# Designing a minibinder for a PTS EIIA type-2 domain

How can a small protein cover a nonpolar patch ringed by charges? This site, on a PTS EIIA type-2 domain-containing protein from Alphaproteobacteria, sets V58, I64 and L116 among the basic side chains R50, R121, R124 and K126. A binder must bury hydrocarbon surface without leaving polar groups stranded, away from both water and a partner.

Target sequence: MNINDMLSDDAFLVNFKGTSKKQVLEELSKLAESKIGINSRSLLENLTKREKLGSTAVGNGIAIPHANVTNIDKPYVFVSTLVNGLDFNSSDDIPVDIIFLLIAPDNKGSEHLQALALISRLLRNKELTTKLRGCKSKESALAVISQSIREEAA

Starting binder sequence: SKAFEEFLELIKNMPNFKNEFPGIVELAKELKKADNKDDKIKFLSKILSEIKKRAKELEAEGKLSESVKNDAQFIEFILRQRIIQLKIEKAEEN

Backbone model:
Amino acid sequence: MNINDMLSDDAFLVNFKGTSKKQVLEELSKLAESKIGINSRSLLENLTKREKLGSTAVGNGIAIPHANVTNIDKPYVFVSTLVNGLDFNSSDDIPVDIIFLLIAPDNKGSEHLQALALISRLLRNKELTTKLRGCKSKESALAVISQSIREEAA
Amino acid sequence: SKAFEEFLELIKNMPNFKNEFPGIVELAKELKKADNKDDKIKFLSKILSEIKKRAKELEAEGKLSESVKNDAQFIEFILRQRIIQLKIEKAEEN
């Protein structure tokens, strides 16, 4: 399982200016609909319900909102960086400015958690997260992530 | 047990975390007894609570290194996601 296989060139909202958690999750849900054809309203409802059960914030300004969906055959990741940090009810009280939305096939608990662990481990890399915060384009954000994945594989 | 082995795999490359949380592996052995979702939730919640408690103690003493803090955040996040997923699955069983 490789994070590069979950990402596409168009899976990015770089320097998003939204002012609420709902706004960014809504825009990421619309991006997911446009790219993989899932229903954005249903996805936003699932993400919202999931957030109410417990924050998806990892810490250090990072969140990994996630949902299972039907009719996809692999996990997909959509990424946003935010101009202003947003409250995700993080345990370290640091506002979130990096979001990796994970959409996984409706599975029996294994593939979803494996993808989540991979993304979360990648985002422990402070060099990566510092570079992501400095990115001004989708192309640079993808390049930074791809570089970091290659360096961890070595 | 499978749940215990998964926890050991999660922390296998975290020697500093293991050194600073000396009772955590012993506490996690209760996962060997977990054959149902209620027990898994119970034991995972105990592990999560102990990690949070110990991390706060280390921070208050000025002994929480950045490496150990990052390891603890990673483990806490993964445990939280497992606990929530188990609760969802239970609710769907009625």

The 94-residue binder initially meets the target through its helix 5. Each mutant is made from, and compared with, the best design so far, called the template. All structures and binding effects here come from prediction, with none measured in a laboratory.

## M to Q at position 14

With this substitution, predicted binding stays about where it is. In a binder loop, M14 only grazes target R124, whereas Q14 hydrogen-bonds to it. The new bond may merely replace bonds to water. The starting design remains the template.

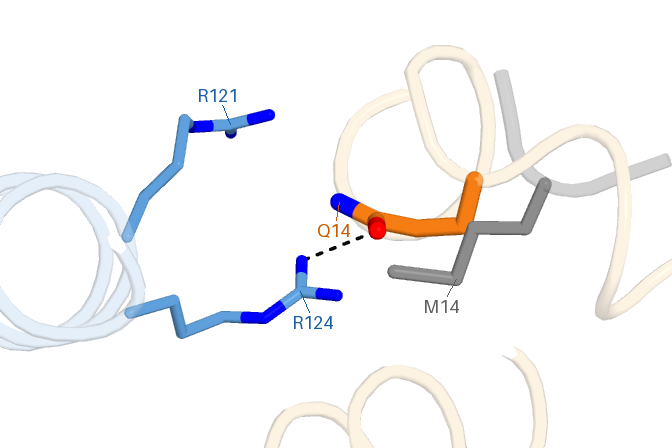
M to Q at position 14 near target R121 and R124, with the old side chain gray, the new one orange and target residues blue. The close-ups each come from a single predicted structure, whose polar contacts are dashed; the description keeps to bonds found in a majority of the models.

## F to K at position 77

On its own, this substitution strongly disfavors predicted binding. From helix 5, F77 rests against target T56, A57, V58, I64, L116 and S120. With lysine, the model cannot place the binder reliably, probably because burying a charge in this largely nonpolar pocket is costly. F77 stays.

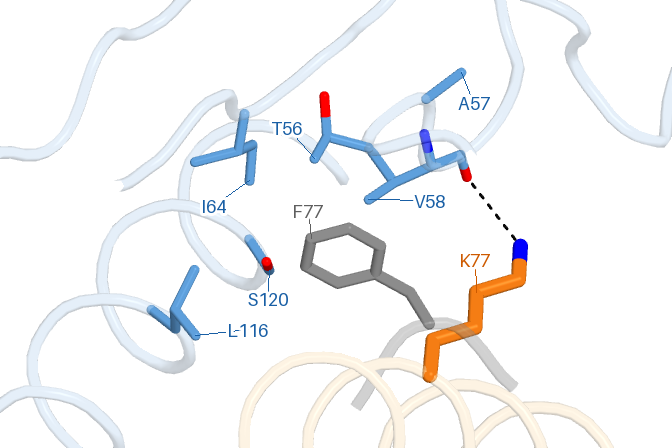
F to K at position 77, with target T56, A57, V58, I64, L116 and S120.

## K to E at position 42

The predicted direction here is essentially flat. Neither side chain at this helix 4 position makes lasting contact with the target, which may explain why reversing the charge matters little. Binder Q81 loses its hydrogen bond to target H66, and the template is unchanged.

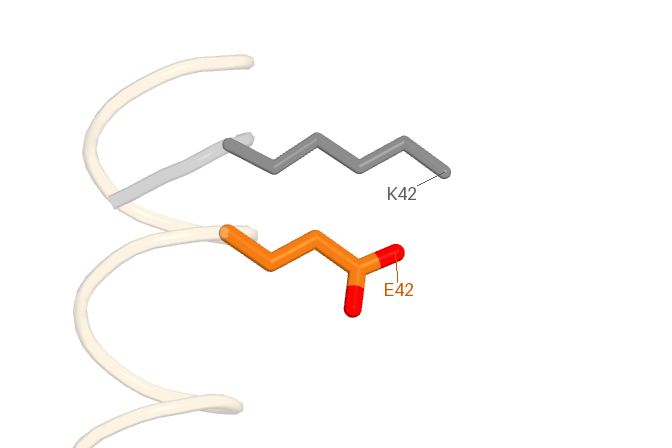
K to E at position 42, with no target residue near enough to draw.

## F to A at position 77 and R to E at position 82

This pair appears inconsequential for predicted binding. A77 keeps only target V58 from the pocket. In helix 5, E82 retains the arginine's contact with target L113 and adds hydrogen bonds to that residue's backbone and to target H112. The binder shifts, bringing its A3 and E6 onto the target. These gains may offset the missing ring, so we cannot conclude that alanine alone is harmless. Neither substitution is kept.

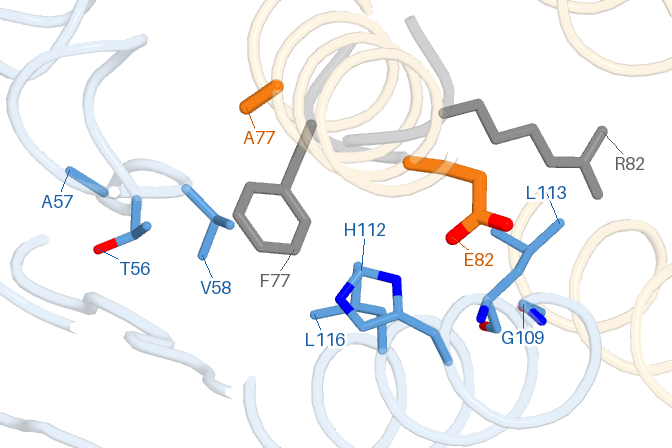
F to A at position 77 and R to E at position 82, with target residues including V58, H112 and L113.

## Q to L at position 73

Predicted binding goes up with this substitution. Q73, in helix 5, hydrogen-bonds to target D92, while L73 only brushes target V58, N60, S91 and D92. The contacts do not explain the gain, though leucine's preference for helices could contribute. This mutant becomes the template.

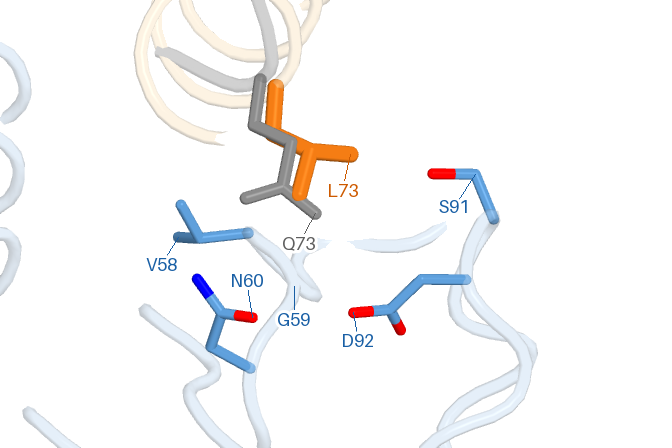
Q to L at position 73, with target V58, G59, N60, S91 and D92.

## E to A at position 66, F to M at 74, R to Y at 80 and I to N at 84

Taken together, these strongly disfavor predicted binding, and no dependable pose emerges. All four alter helix 5 contacts: E66's salt bridge to target K126, F74's packing against target S120, R121 and R124, R80's hydrogen bond to the target A57 backbone, and I84's packing against target R50 and L53. No single culprit can be identified, and the template stands.

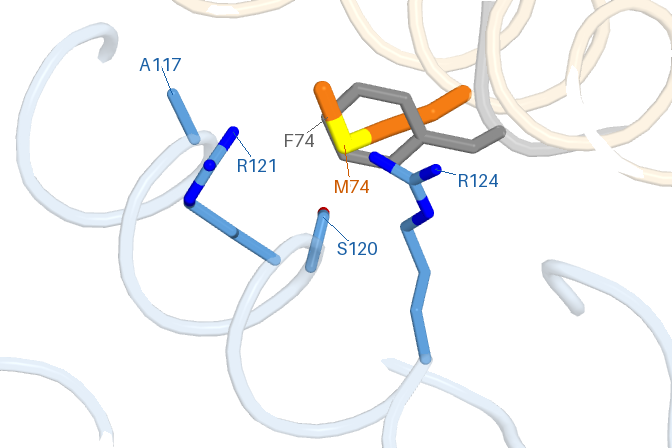
F to M at position 74, with target A117, S120, R121 and R124.

## D to I at position 71, F to T at 74, R to W at 82 and I to Y at 84

For this helix 5 set, the predicted direction is steeply downward. I71 cannot form the aspartate's salt bridge to target R124, and the small T74 scarcely reaches target S120 and R124. W82 packs more fully against target L113, and Y84 adds contact with target G54 and a hydrogen bond to the target L53 backbone. The losses around R124 seem to outweigh these additions, and the set is discarded.

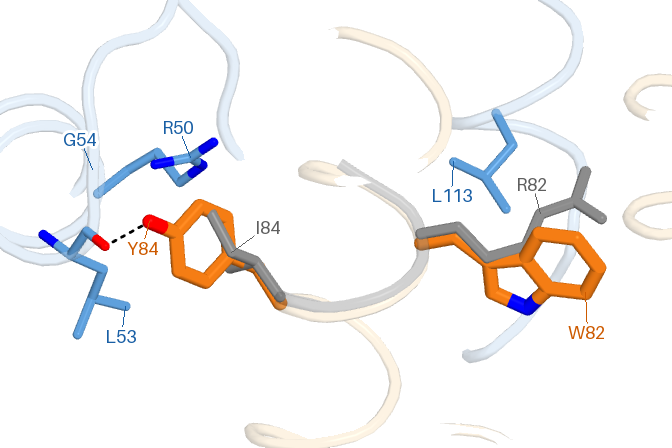
I to Y at position 84 and R to W at position 82, with target R50, L53, G54 and L113.

## N to P at position 13 and L to M at position 73

This pair appears beneficial to predicted binding. Where loop residue N13 has no lasting contact, P13 lies against target R121 and its backbone hydrogen-bonds to target R124. Binder M14 now packs against that arginine too. M73 settles onto target V58, G59 and N60, which leucine at most brushes. Proline may steady the loop while flexible methionine follows the target surface, but their contributions cannot be separated. Both enter the template.

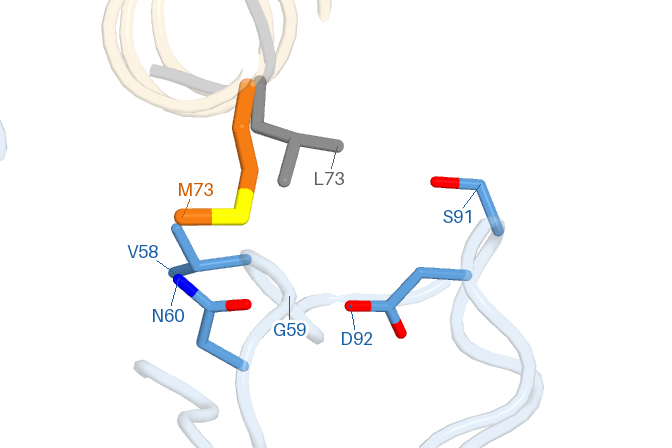
L to M at position 73, with target V58, G59, N60, S91 and D92.

## F to E at position 4, F to W at 77, I to L at 78 and K to E at 87

With these four, predicted binding goes down. Binder positions 4 and 87 make no lasting target contact before or after. W77 hydrogen-bonds to the target A57 backbone and reaches target S120 but loses T56, while neighboring L78 loses S120. The binder loop's contacts with target R124 and the salt bridge from binder E66 also disappear. The larger ring may disturb the fit, although it is not tested alone. We keep the template.

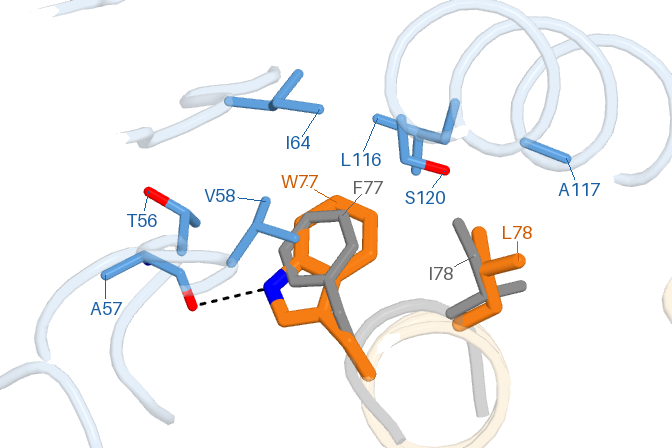
F to W at position 77 and I to L at position 78, with target residues including A57, V58, I64, L116 and S120.

## F to E at position 77 and Q to M at position 85

As a pair, these strongly disfavor predicted binding. E77 retains only target V58 from the pocket. Further along helix 5, M85 trades a hydrogen bond to target H112 for added packing against target R50 and H66. The binder shifts, and its loop releases target R124. Given the lysine result, charge at position 77 is the likelier cause. Neither is kept.

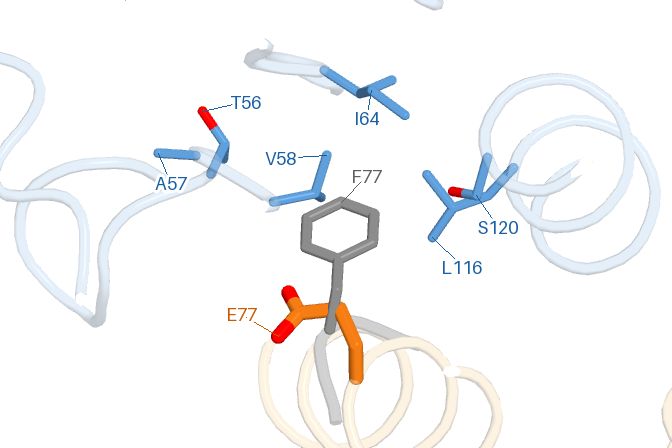
F to E at position 77, with target T56, A57, V58, I64, L116 and S120.

## L to F at position 10

Here the predicted direction is upward. L10, in helix 1, has no lasting target contact, but F10 packs against target A117, S120 and R121. The longer, flat side chain plausibly bridges a gap, and aromatic rings pair well with arginine. F10 joins the template.

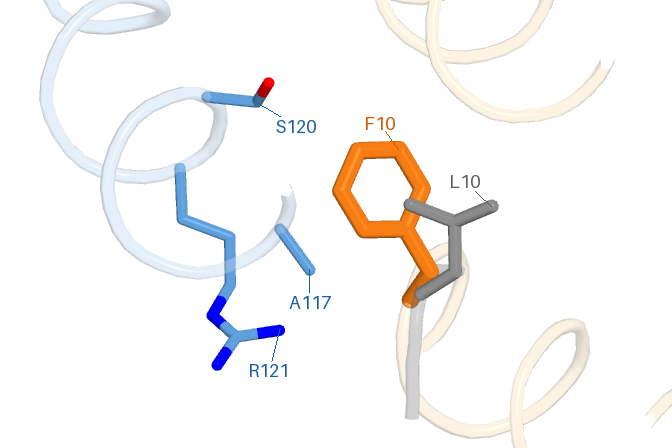
L to F at position 10, with target A117, S120 and R121.

## F to M at position 74, F to V at 77, R to I at 82 and I to F at 84

This helix 5 set appears detrimental to predicted binding. M74 loses target L123. V77 loses target I64 and L116, though its backbone hydrogen-bonds to target R50. I82 still touches target L113, while F84 keeps only target L53. The binder shifts, perhaps because smaller side chains at 74 and 77 fill the site less well. The template stands.

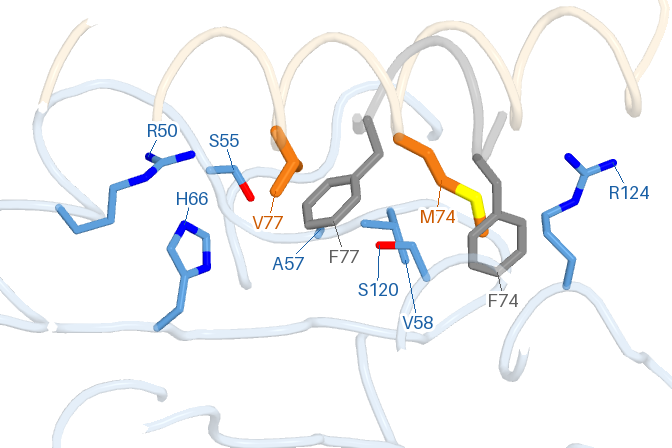
F to V at position 77 and F to M at position 74, with target residues including R50, V58, S120 and R124.

## D to E at position 71 and I to V at position 84

Predicted binding falls with this conservative pair. E71 keeps the charge but loses the salt bridge to target R124, suggesting that side-chain length matters. V84 still contacts target R50 and L53, with one carbon fewer to bury. Either could contribute, and neither is kept.

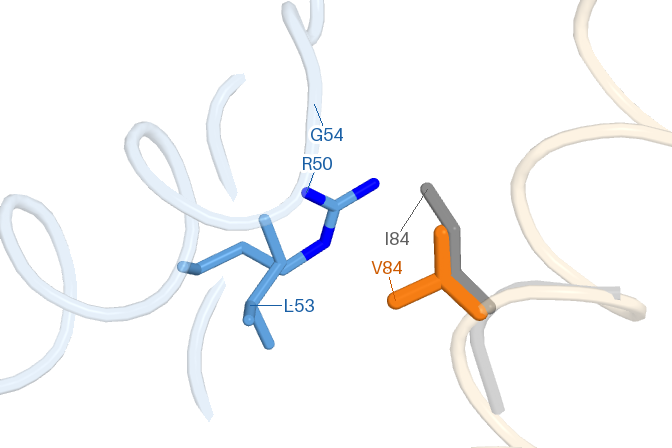
I to V at position 84, with target R50, L53 and G54.

## A to I at position 3, E to I at 6, N to K at 16 and R to E at 82

Taken as a group, these favor predicted binding. Helix 1 positions 3 and 6 previously lack lasting contacts; now both isoleucines pack against target L113, and I6 also reaches target Q114. Position 16, in helix 2, stays off the target. E82 keeps target L113 and hydrogen-bonds to target H112, while binder Q85 loses its own bond to that histidine. Covering the exposed leucine is a plausible source of the gain, though no substitution is isolated. All four enter the template.

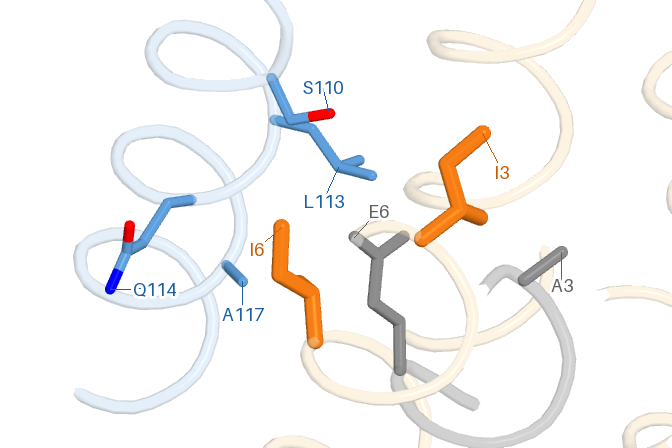
E to I at position 6 and A to I at position 3, with target S110, L113, Q114 and A117.

## M to V at position 14, F to Y at 74, I to T at 84 and E to L at 89

The predicted direction for these four is sharply downward. The shorter V14 barely reaches target R124. Y74 keeps the ring's contacts and adds a hydrogen bond to the target L123 backbone. T84 still meets target R50 and L53 but is more polar. L89 loses a faint contact with target H112, and binder I3 leaves target L113. These modest changes do not readily explain so large a drop. The template is retained.

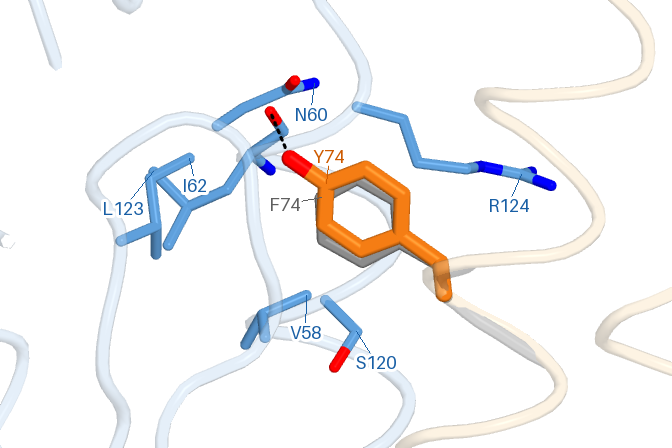
F to Y at position 74, with target V58, N60, I62, S120, L123 and R124.

## The final design

The best design carries I3, I6, F10, P13, K16, M73 and E82 in place of the starting residues. It is predicted to bind far better than the start, with a confidently modelled interface.

Final binder sequence: SKIFEIFLEFIKPMPKFKNEFPGIVELAKELKKADNKDDKIKFLSKILSEIKKRAKELEAEGKLSESVKNDAMFIEFILRQEIIQLKIEKAEEN

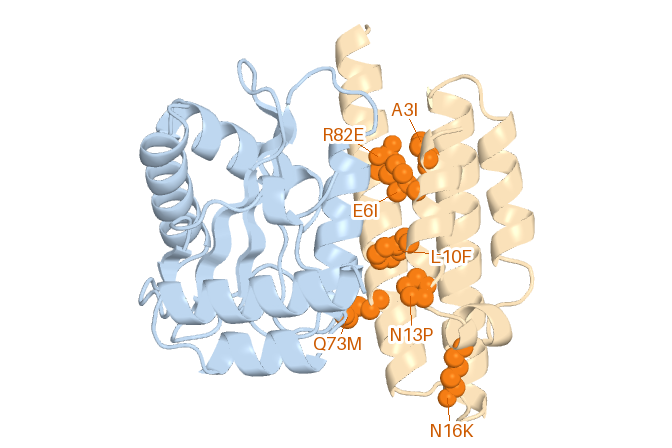
The final complex, with the target pale blue, the binder pale orange and side chains that differ from the start as orange spheres.

## What this target wants

The predictions favor a nonpolar core on binder helix 5: F77 against target V58, I64 and L116, F74 against target L123 and R124, I78 beside target A117, and I84 against target L53. Leucine or methionine suits binder position 73. Around this core, the favored design pairs binder D71 and E9 with target R124 and R121, and places hydrogen bonds from binder N70, R80, Q81 and E82.

They also favor extending the interface onto helix 1, with an aromatic ring at position 10 and, on evidence from a combined mutant, isoleucines at 3 and 6 over target L113. Proline at loop position 13 likewise has only shared support.

The clearest thing to avoid is charge at binder position 77. Every mutant replacing binder D71, F74 or I84 also fares worse in prediction, though always with other substitutions present. An extra hydrogen bond is not, by itself, a reason to expect tighter binding.